Single-residue variants of a nanobody against a phage head-tail joining protein

The target is a phage head-tail joining protein from Oxalobacter, or possibly one domain of it.

Target sequence: MAFTVEQFNAVEKALANGLLEVDYGGKRVRYRSMDELLRVRNLMRSELTASGLISGGNSNRGPAALAIFSRD

Starting nanobody (VHH) sequence, numbered sequentially: QVQLVESGGGLVQAGGSLRLSCTASGRTLRIFYMAWFRQAPGKERDRVSAIDTYDGETWYHDSVKGRFTISRDNAKNTVYLQMNSLKPEDTAVYYCAAASVFSGDSPDDYDYWGQGTQVTVSS

The predicted pose of the binder on its target:
């Protein structure tokens, strides 16, 4: 997994402002549509949630599974 | 974890054609962008063509436009590079590369790489 929380926050900031351009630590990337940017954001959120680096908004597993989620 | 395997390289006369294939395996649902790079001896690795595997949008370096065509078969997790009207200056090792976040023009923008396949175009 190559994503960081900083990268995810950059994508969220662009989406909140209605922008297609994301600044990834000095590298400015312009997406072709909001659909493309949302696709990338959704992948980042899924991967970072599964790795325990950000909080999941919805859990399909009980409280005991939270420790297991941090393993992959 | 994604593995990329190229095939289809070889020796061909100028004016000839080759088709390269790149098959992805592993966690391939994470791959939104695929590209072909090439590296000639003493040169940097340069992007030749790219494709968004989700919507099919393509990109070509000016030096190959009209001669090369990138395409995909998502059912086989495979992209192809059809190379027509080959010239000696197309001689290089061709690499398949993949990324999840954006389609960059630099090798540093790609997370996964194949081993490369040699293309040699003789006069």
């Amino acid at each position: 997994m190559a994503f960081t929380v900083e990268q995810f926050n950059a994508v969220e900031k662009a989406l909140a402002n209605g922008l297609l351009e994301v600044d990834y630590g000095g590298k400015r990337v312009r997406y072709r549509s909001m659909d493309e940017l949302l696709r990338v954001r959704n992948l980042m959120r899924s991967e970072l949630t599964a790795s325990g680096l950000i909080s999941g908004g919805n859990s399909n597993r009980g409280p005991a599974a939270l420790a297991i989620f941090s393993r992959d | 974890q994604v593995q990329l395997v190229e095939s289809g390289g070889g020796l061909v006369q100028a004016g000839g054609s080759l088709r390269l294939s790149c098959t992805a395996s592993g966690r391939t649902l994470r791959i939104f962008y695929m590209a072909w790079f090439r590296q000639a001896p003493g040169k940097e690795r340069d992007r030749v063509s790219a494709i968004d595997t989700y919507d099919g949008e393509t990109w070509y370096h000016d030096s190959v436009k009209g001669r090369f065509t990138i395409s995909r078969d998502n059912a086989k997790n495979t992209v192809y590079l059809q190379m027509n009207s080959l010239k000696p200056e197309d001689t290089a090792v061709y690499y398949c590369a993949a990324a999840s976040v954006f389609s960059g023009d630099s090798p540093d923008d790609y997370d996964y790489w194949g081993q490369g396949t040699q293309v040699t175009v003789s006069s």

Nothing here is measured in a laboratory; the structures and the effect of each change are computed predictions.

The first variant carries Leu29→Phe in the binder's CDR1, where the leucine has no consistent contact with the target. Predicted affinity rises. The phenylalanine rests against Leu43 on a target helix, probably because the larger side chain reaches a nonpolar patch that leucine misses. This variant becomes the parent sequence, the best so far and the basis for the next comparison.

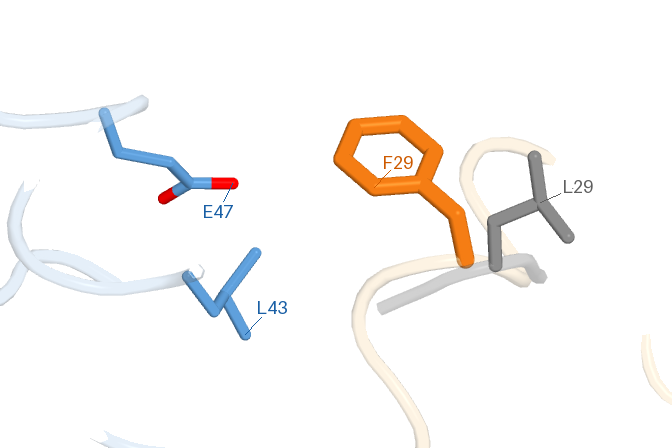
Binder Leu29→Phe beside target Leu43 and Glu47, with the old side chain in gray, the new one in orange and target residues in blue. Only one of the repeated predictions is pictured each time, with dashes for its possible hydrogen bonds; a bond that most other predictions lack is treated as absent in the text.

Phe32→Leu, also in CDR1, replaces a ring that lies against Arg39, Val40 and Leu43 of the target helix. Predicted affinity holds about level, and the parent sequence stays. Leucine keeps Val40 and Leu43 but leaves Arg39, which also loses its hydrogen bond with binder Tyr33. Binder Phe29, Trp59 and Asp111 pick up contacts with target Glu47, Arg32 and Ala2, respectively, which may offset the losses.

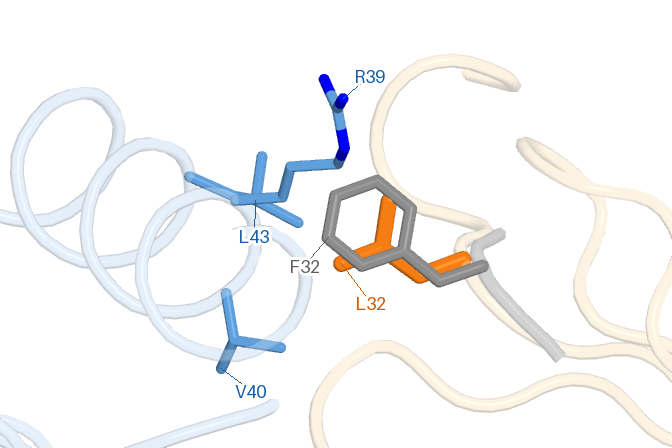
Binder Phe32→Leu with target Arg39, Val40 and Leu43.

In CDR3, Phe102→Glu alters a residue that sits against target Lys27 and Val29, both in strands, and Tyr31, in a loop. Predicted affinity falls sharply, and the change is dropped. The binder has no reliable modelled placement, so no new contacts can be described. Although glutamate could in principle pair with Lys27, a charged group is probably a poor substitute for a ring covering this largely nonpolar surface.

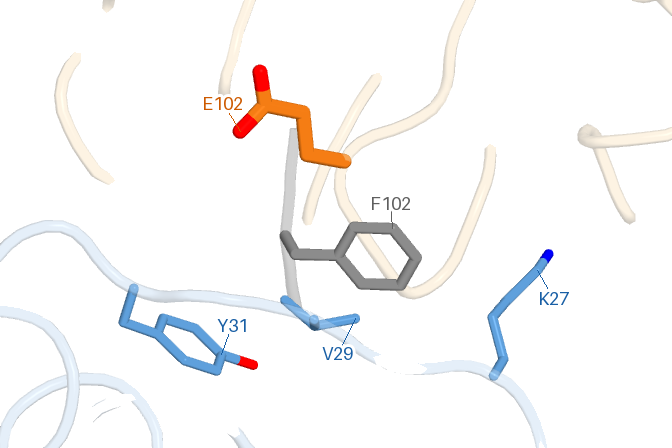
Binder Phe102→Glu with target Lys27, Val29 and Tyr31.

Phe32→Tyr adds a hydroxyl to the CDR1 ring that meets target Arg39, Val40 and Leu43. The result is a fall in predicted affinity, so phenylalanine remains. Tyrosine makes no lasting target contact, and binder Phe29 comes away from target Leu43, though binder Asp105 gains a salt bridge with target Lys27. The longer side chain may not fit against the helix, disturbing its neighbor in the loop.

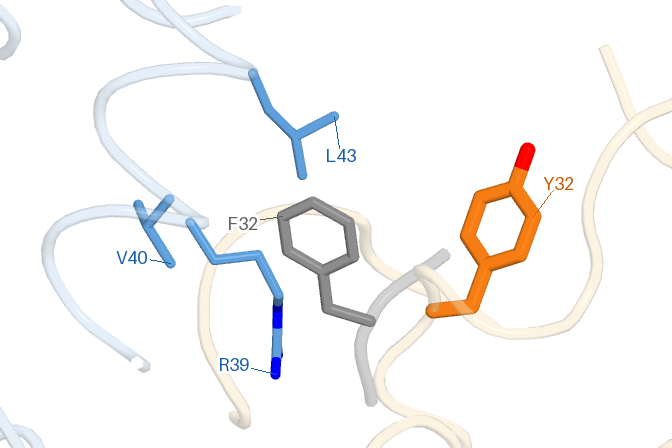
Binder Phe32→Tyr with target Arg39, Val40 and Leu43.

Asp111→Tyr changes a CDR3 residue with no consistent target contact in the parent sequence. Predicted affinity falls a long way, and the variant is set aside. No dependable binding arrangement emerges, and the contacts do not explain why. The aspartate may help shape CDR3, or there may be too little room for a ring.

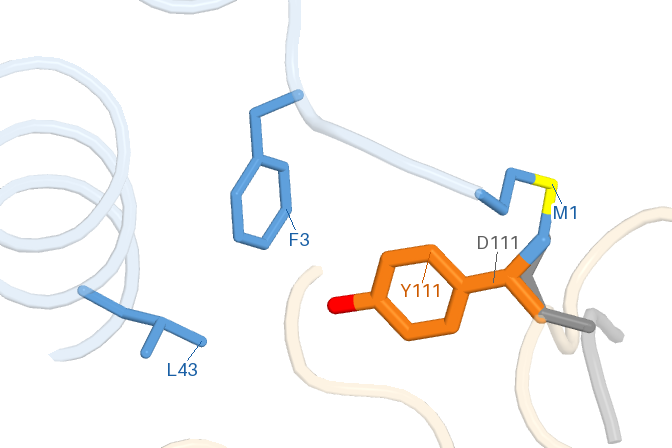
Binder Asp111→Tyr with target Met1, Phe3 and Leu43.

Phe29→His exchanges the CDR1 ring resting on target Leu43 for a smaller, polar one. Predicted affinity rises, and this variant becomes the parent sequence. Histidine only grazes target Leu43 and Glu47, so the contacts offer little explanation. Since both rings improve on leucine, a flat side chain may suit the position, with the polar one better matched to the nearby glutamate.

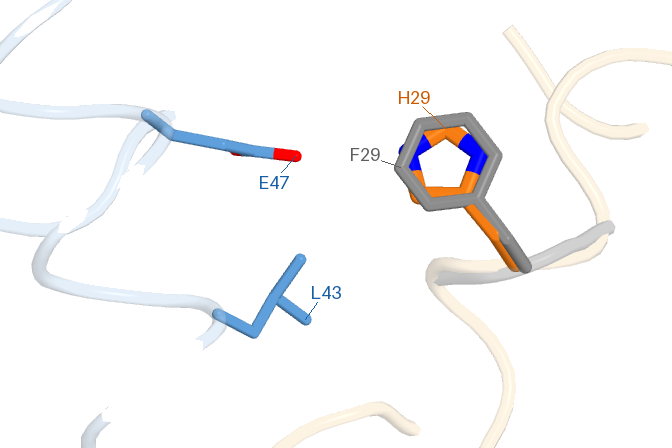
Binder Phe29→His with target Leu43 and Glu47, the old binder superimposed on the new pose.

In CDR2, Asp55→Tyr replaces an acid that forms a salt bridge with Arg32 in a target loop. This variant falls below the parent sequence in predicted affinity and is not kept. Tyrosine lies against target Arg32 and hydrogen bonds to target Ser33. Meanwhile, target Arg39 loses its hydrogen bond with binder Tyr33 and its salt bridge with binder Asp52, which is also no longer close to the like charge of target Glu36. The lost charge pairing with both arginines seems to outweigh the gains.

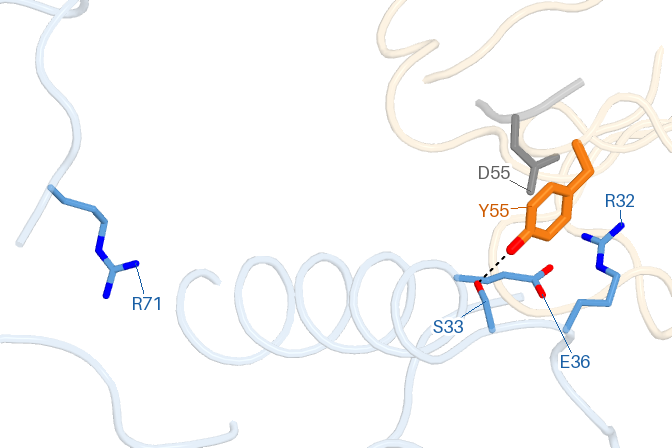
Binder Asp55→Tyr with target Arg32, Ser33, Glu36 and Arg71.

Tyr54→Ser shortens a CDR2 side chain that lies against target Arg39. Predicted affinity falls, and tyrosine is retained. Serine still touches Arg39 and hydrogen bonds to it, while binder Asp52 adds packing against target Arg32. An aromatic ring offers arginine a broad surface, which a small hydroxyl-bearing side chain probably cannot replace.

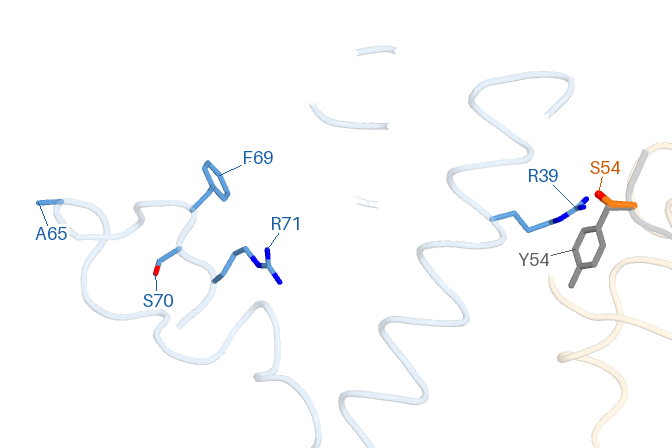
Binder Tyr54→Ser with target Arg39, Ala65, Phe69, Ser70 and Arg71.

Tyr33→Glu, in CDR1, changes a residue that hydrogen bonds to Glu36 and Arg39 on the target helix. A large fall in predicted affinity follows, leaving the parent sequence in place. The complex cannot be modelled with confidence. Tyrosine can donate a hydrogen bond to Glu36, whereas a charged glutamate cannot and would probably repel it, especially with binder Asp52 already nearby.

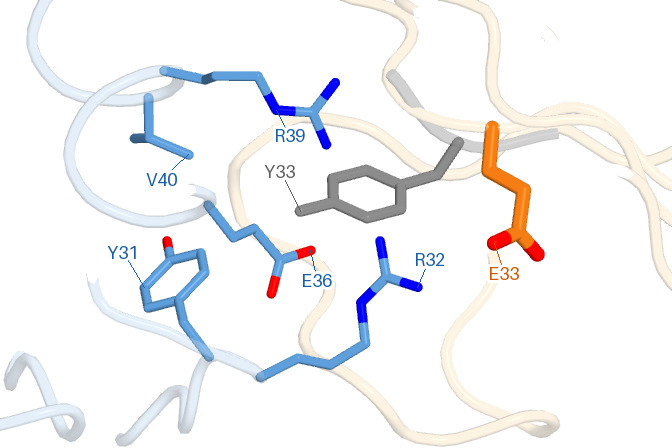
Binder Tyr33→Glu with target Tyr31, Arg32, Glu36, Arg39 and Val40.

Val101→Tyr enlarges a CDR3 residue that nestles among target Phe3, Tyr24 and Met44 and makes a backbone hydrogen bond to target Tyr31. Predicted affinity falls steeply, so valine stays. Tyrosine keeps the same partners and the same hydrogen bond, and contacts alone do not account for the loss. One plausible reading is that this nonpolar pocket accommodates valine but is strained by a bulky ring.

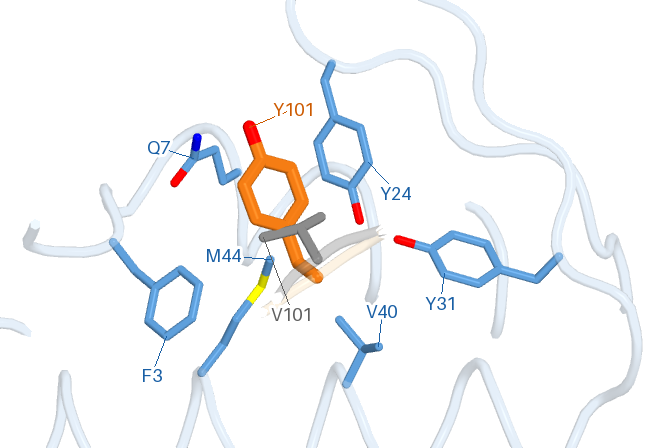
Binder Val101→Tyr with target Phe3, Gln7, Tyr24, Tyr31, Val40 and Met44.

Thr53→Ser removes a methyl group from a CDR2 residue that does not consistently touch the target. Predicted affinity falls by a wide margin, and the change is discarded. Serine likewise stays out of contact. Binder His29 gains a hydrogen bond to target Glu47, and binder Tyr33 loses its bond to target Arg39. These shifts hardly explain so large an effect; threonine may instead support the shape of CDR2.

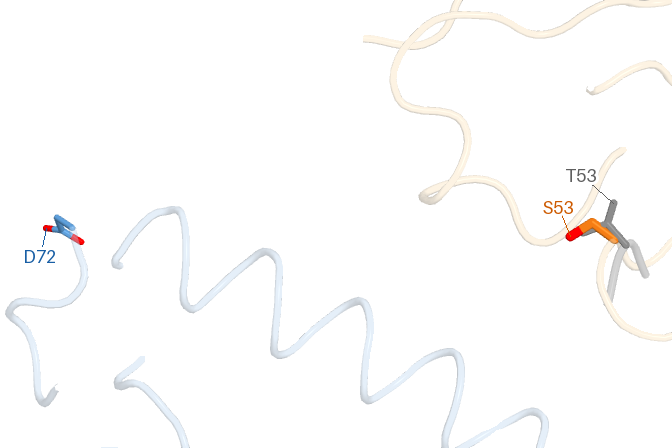
Binder Thr53→Ser with target Asp72.

Asp109→Met, in CDR3, replaces the salt-bridge partner of target Lys27. Here predicted affinity falls heavily, and aspartate is kept. The binder finds no trustworthy position on the target. Methionine cannot balance the lysine's charge, and that pairing may help secure CDR3 against the target's strands.

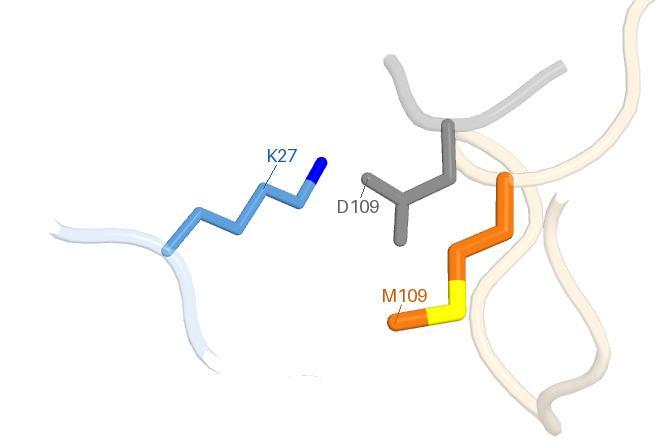
Binder Asp109→Met with target Lys27.

Phe32→Asn puts a small amide in place of the CDR1 ring that contacts target Arg39, Val40 and Leu43. Predicted affinity rises, making this the new parent sequence. Asparagine gives up the packing and hydrogen bonds to Arg39. Binder Tyr33 loses its own bond to that arginine, and binder His29 gains one to target Glu47, but both shifts also accompany Thr53→Ser and cannot alone explain the rise. A compact polar residue may let CDR1 settle more comfortably against the helix than phenylalanine, leucine or tyrosine does.

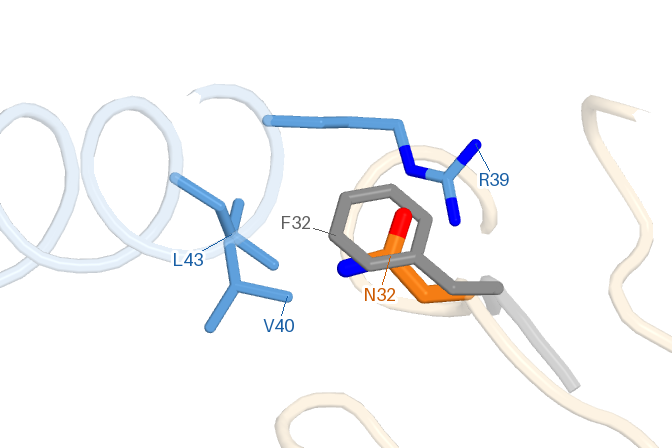
Binder Phe32→Asn with target Arg39, Val40 and Leu43.

Asp109→Glu lengthens the CDR3 acid paired with target Lys27 by one methylene group. Predicted affinity falls, and the parent sequence stands. The salt bridge survives, so the contacts show no obvious cause. Taken with the methionine variant, this suggests that both charge and reach matter, with the shorter aspartate holding the pair in better geometry.

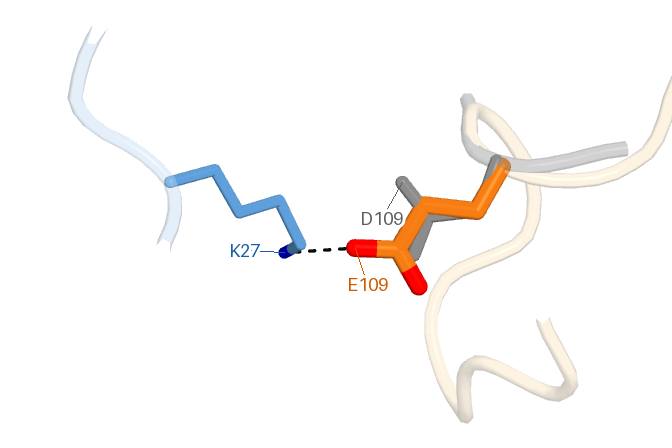
Binder Asp109→Glu with target Lys27.

Asn32→Ile replaces the CDR1 amide that hydrogen bonds to target Arg39 with a branched hydrocarbon. With this change predicted affinity falls, and asparagine is retained. Isoleucine contacts target Val40 and Leu43, much as leucine does, and binder Asp55 gains a salt bridge with target Arg39. Nonpolar packing at this position again appears to be worth less than a small polar side chain.

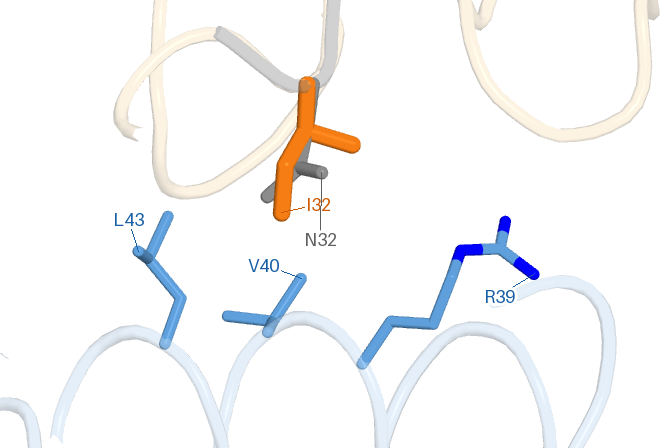
Binder Asn32→Ile with target Arg39, Val40 and Leu43.

Arg30→Met changes a CDR1 residue that both lies against target Glu47 and forms a salt bridge with it. Predicted affinity rises, and the variant is carried forward as the parent sequence. Methionine still touches Glu47 and also reaches Phe3, in a loop near the target's N terminus. An exposed salt bridge often contributes little because water competes for both charges, so covering Phe3 with a flexible nonpolar chain may be the better trade.

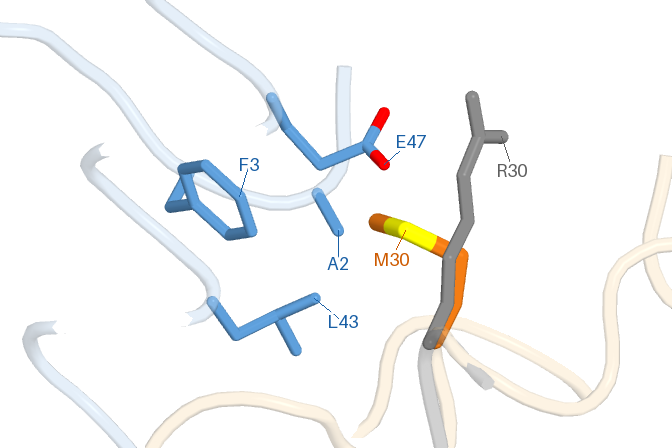
Binder Arg30→Met with target Ala2, Phe3, Leu43 and Glu47.

Phe102→Tyr adds a hydroxyl to the CDR3 ring now lying across target Tyr24, Lys27, Val29 and Tyr31. Predicted affinity is essentially unchanged, and the parent sequence keeps phenylalanine. Tyrosine touches the same residues. In light of the glutamate variant, the ring seems to be what matters, while the hydroxyl is tolerated without evident benefit.

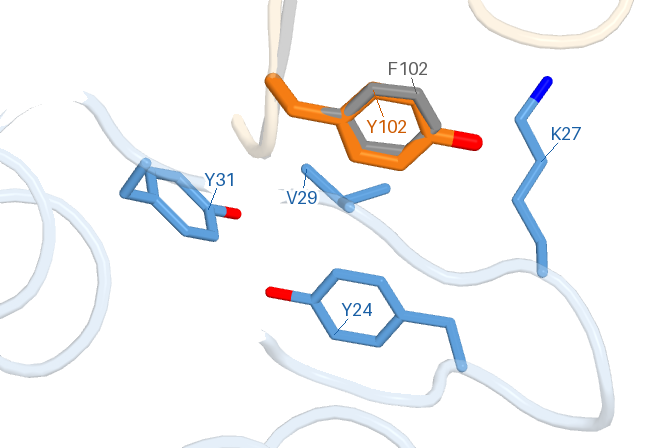
Binder Phe102→Tyr with target Tyr24, Lys27, Val29 and Tyr31.

The best design overall carries Leu29→His + Arg30→Met + Phe32→Asn, all in CDR1. Its predicted affinity is far above that of the starting nanobody, and its interface is modelled with confidence. In this structure, target Glu47 forms a hydrogen bond with binder His29 and a salt bridge with binder Arg27. Binder Asn32 no longer shows a consistent target contact, so its benefit may owe more to loop fit than to the bond with target Arg39.

Final nanobody sequence: QVQLVESGGGLVQAGGSLRLSCTASGRTHMINYMAWFRQAPGKERDRVSAIDTYDGETWYHDSVKGRFTISRDNAKNTVYLQMNSLKPEDTAVYYCAAASVFSGDSPDDYDYWGQGTQVTVSS

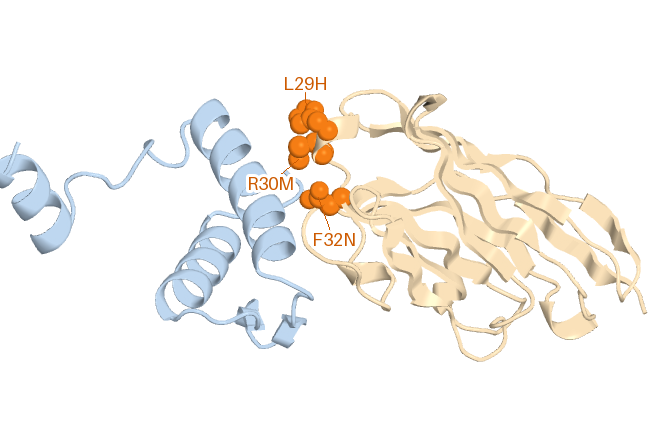
The whole final complex, with the target in pale blue, the binder in pale orange and the side chains that differ from the start as orange spheres.

Against this target, the predictions favor a CDR3 with a compact nonpolar residue, Val101, among target Phe3, Tyr24 and Met44, and an aromatic residue, phenylalanine or tyrosine, at binder position 102 across target Tyr24, Lys27, Val29 and Tyr31. Target Lys27 is best served by the short acid Asp109 of the binder. Around target Arg32 and Arg39, the favored binder keeps Asp55 paired with the former and the ring of Tyr54 against the latter; its Asp52 bridges both, though that position is untested. In CDR1, the predictions favor Tyr33 as a hydrogen-bond partner for target Glu36, a polar ring at position 29 beside target Glu47, methionine at position 30 reaching target Phe3, and a small amide at position 32.

They disfavor glutamate at binder positions 33 and 102, a large ring at 101, tyrosine or isoleucine in place of Asn32, serine at 54, tyrosine at 55, and a neutral or longer side chain at 109. Binder Thr53 and Asp111 are also best retained, since the changes tried there bring large falls in predicted affinity despite little direct contact with the target.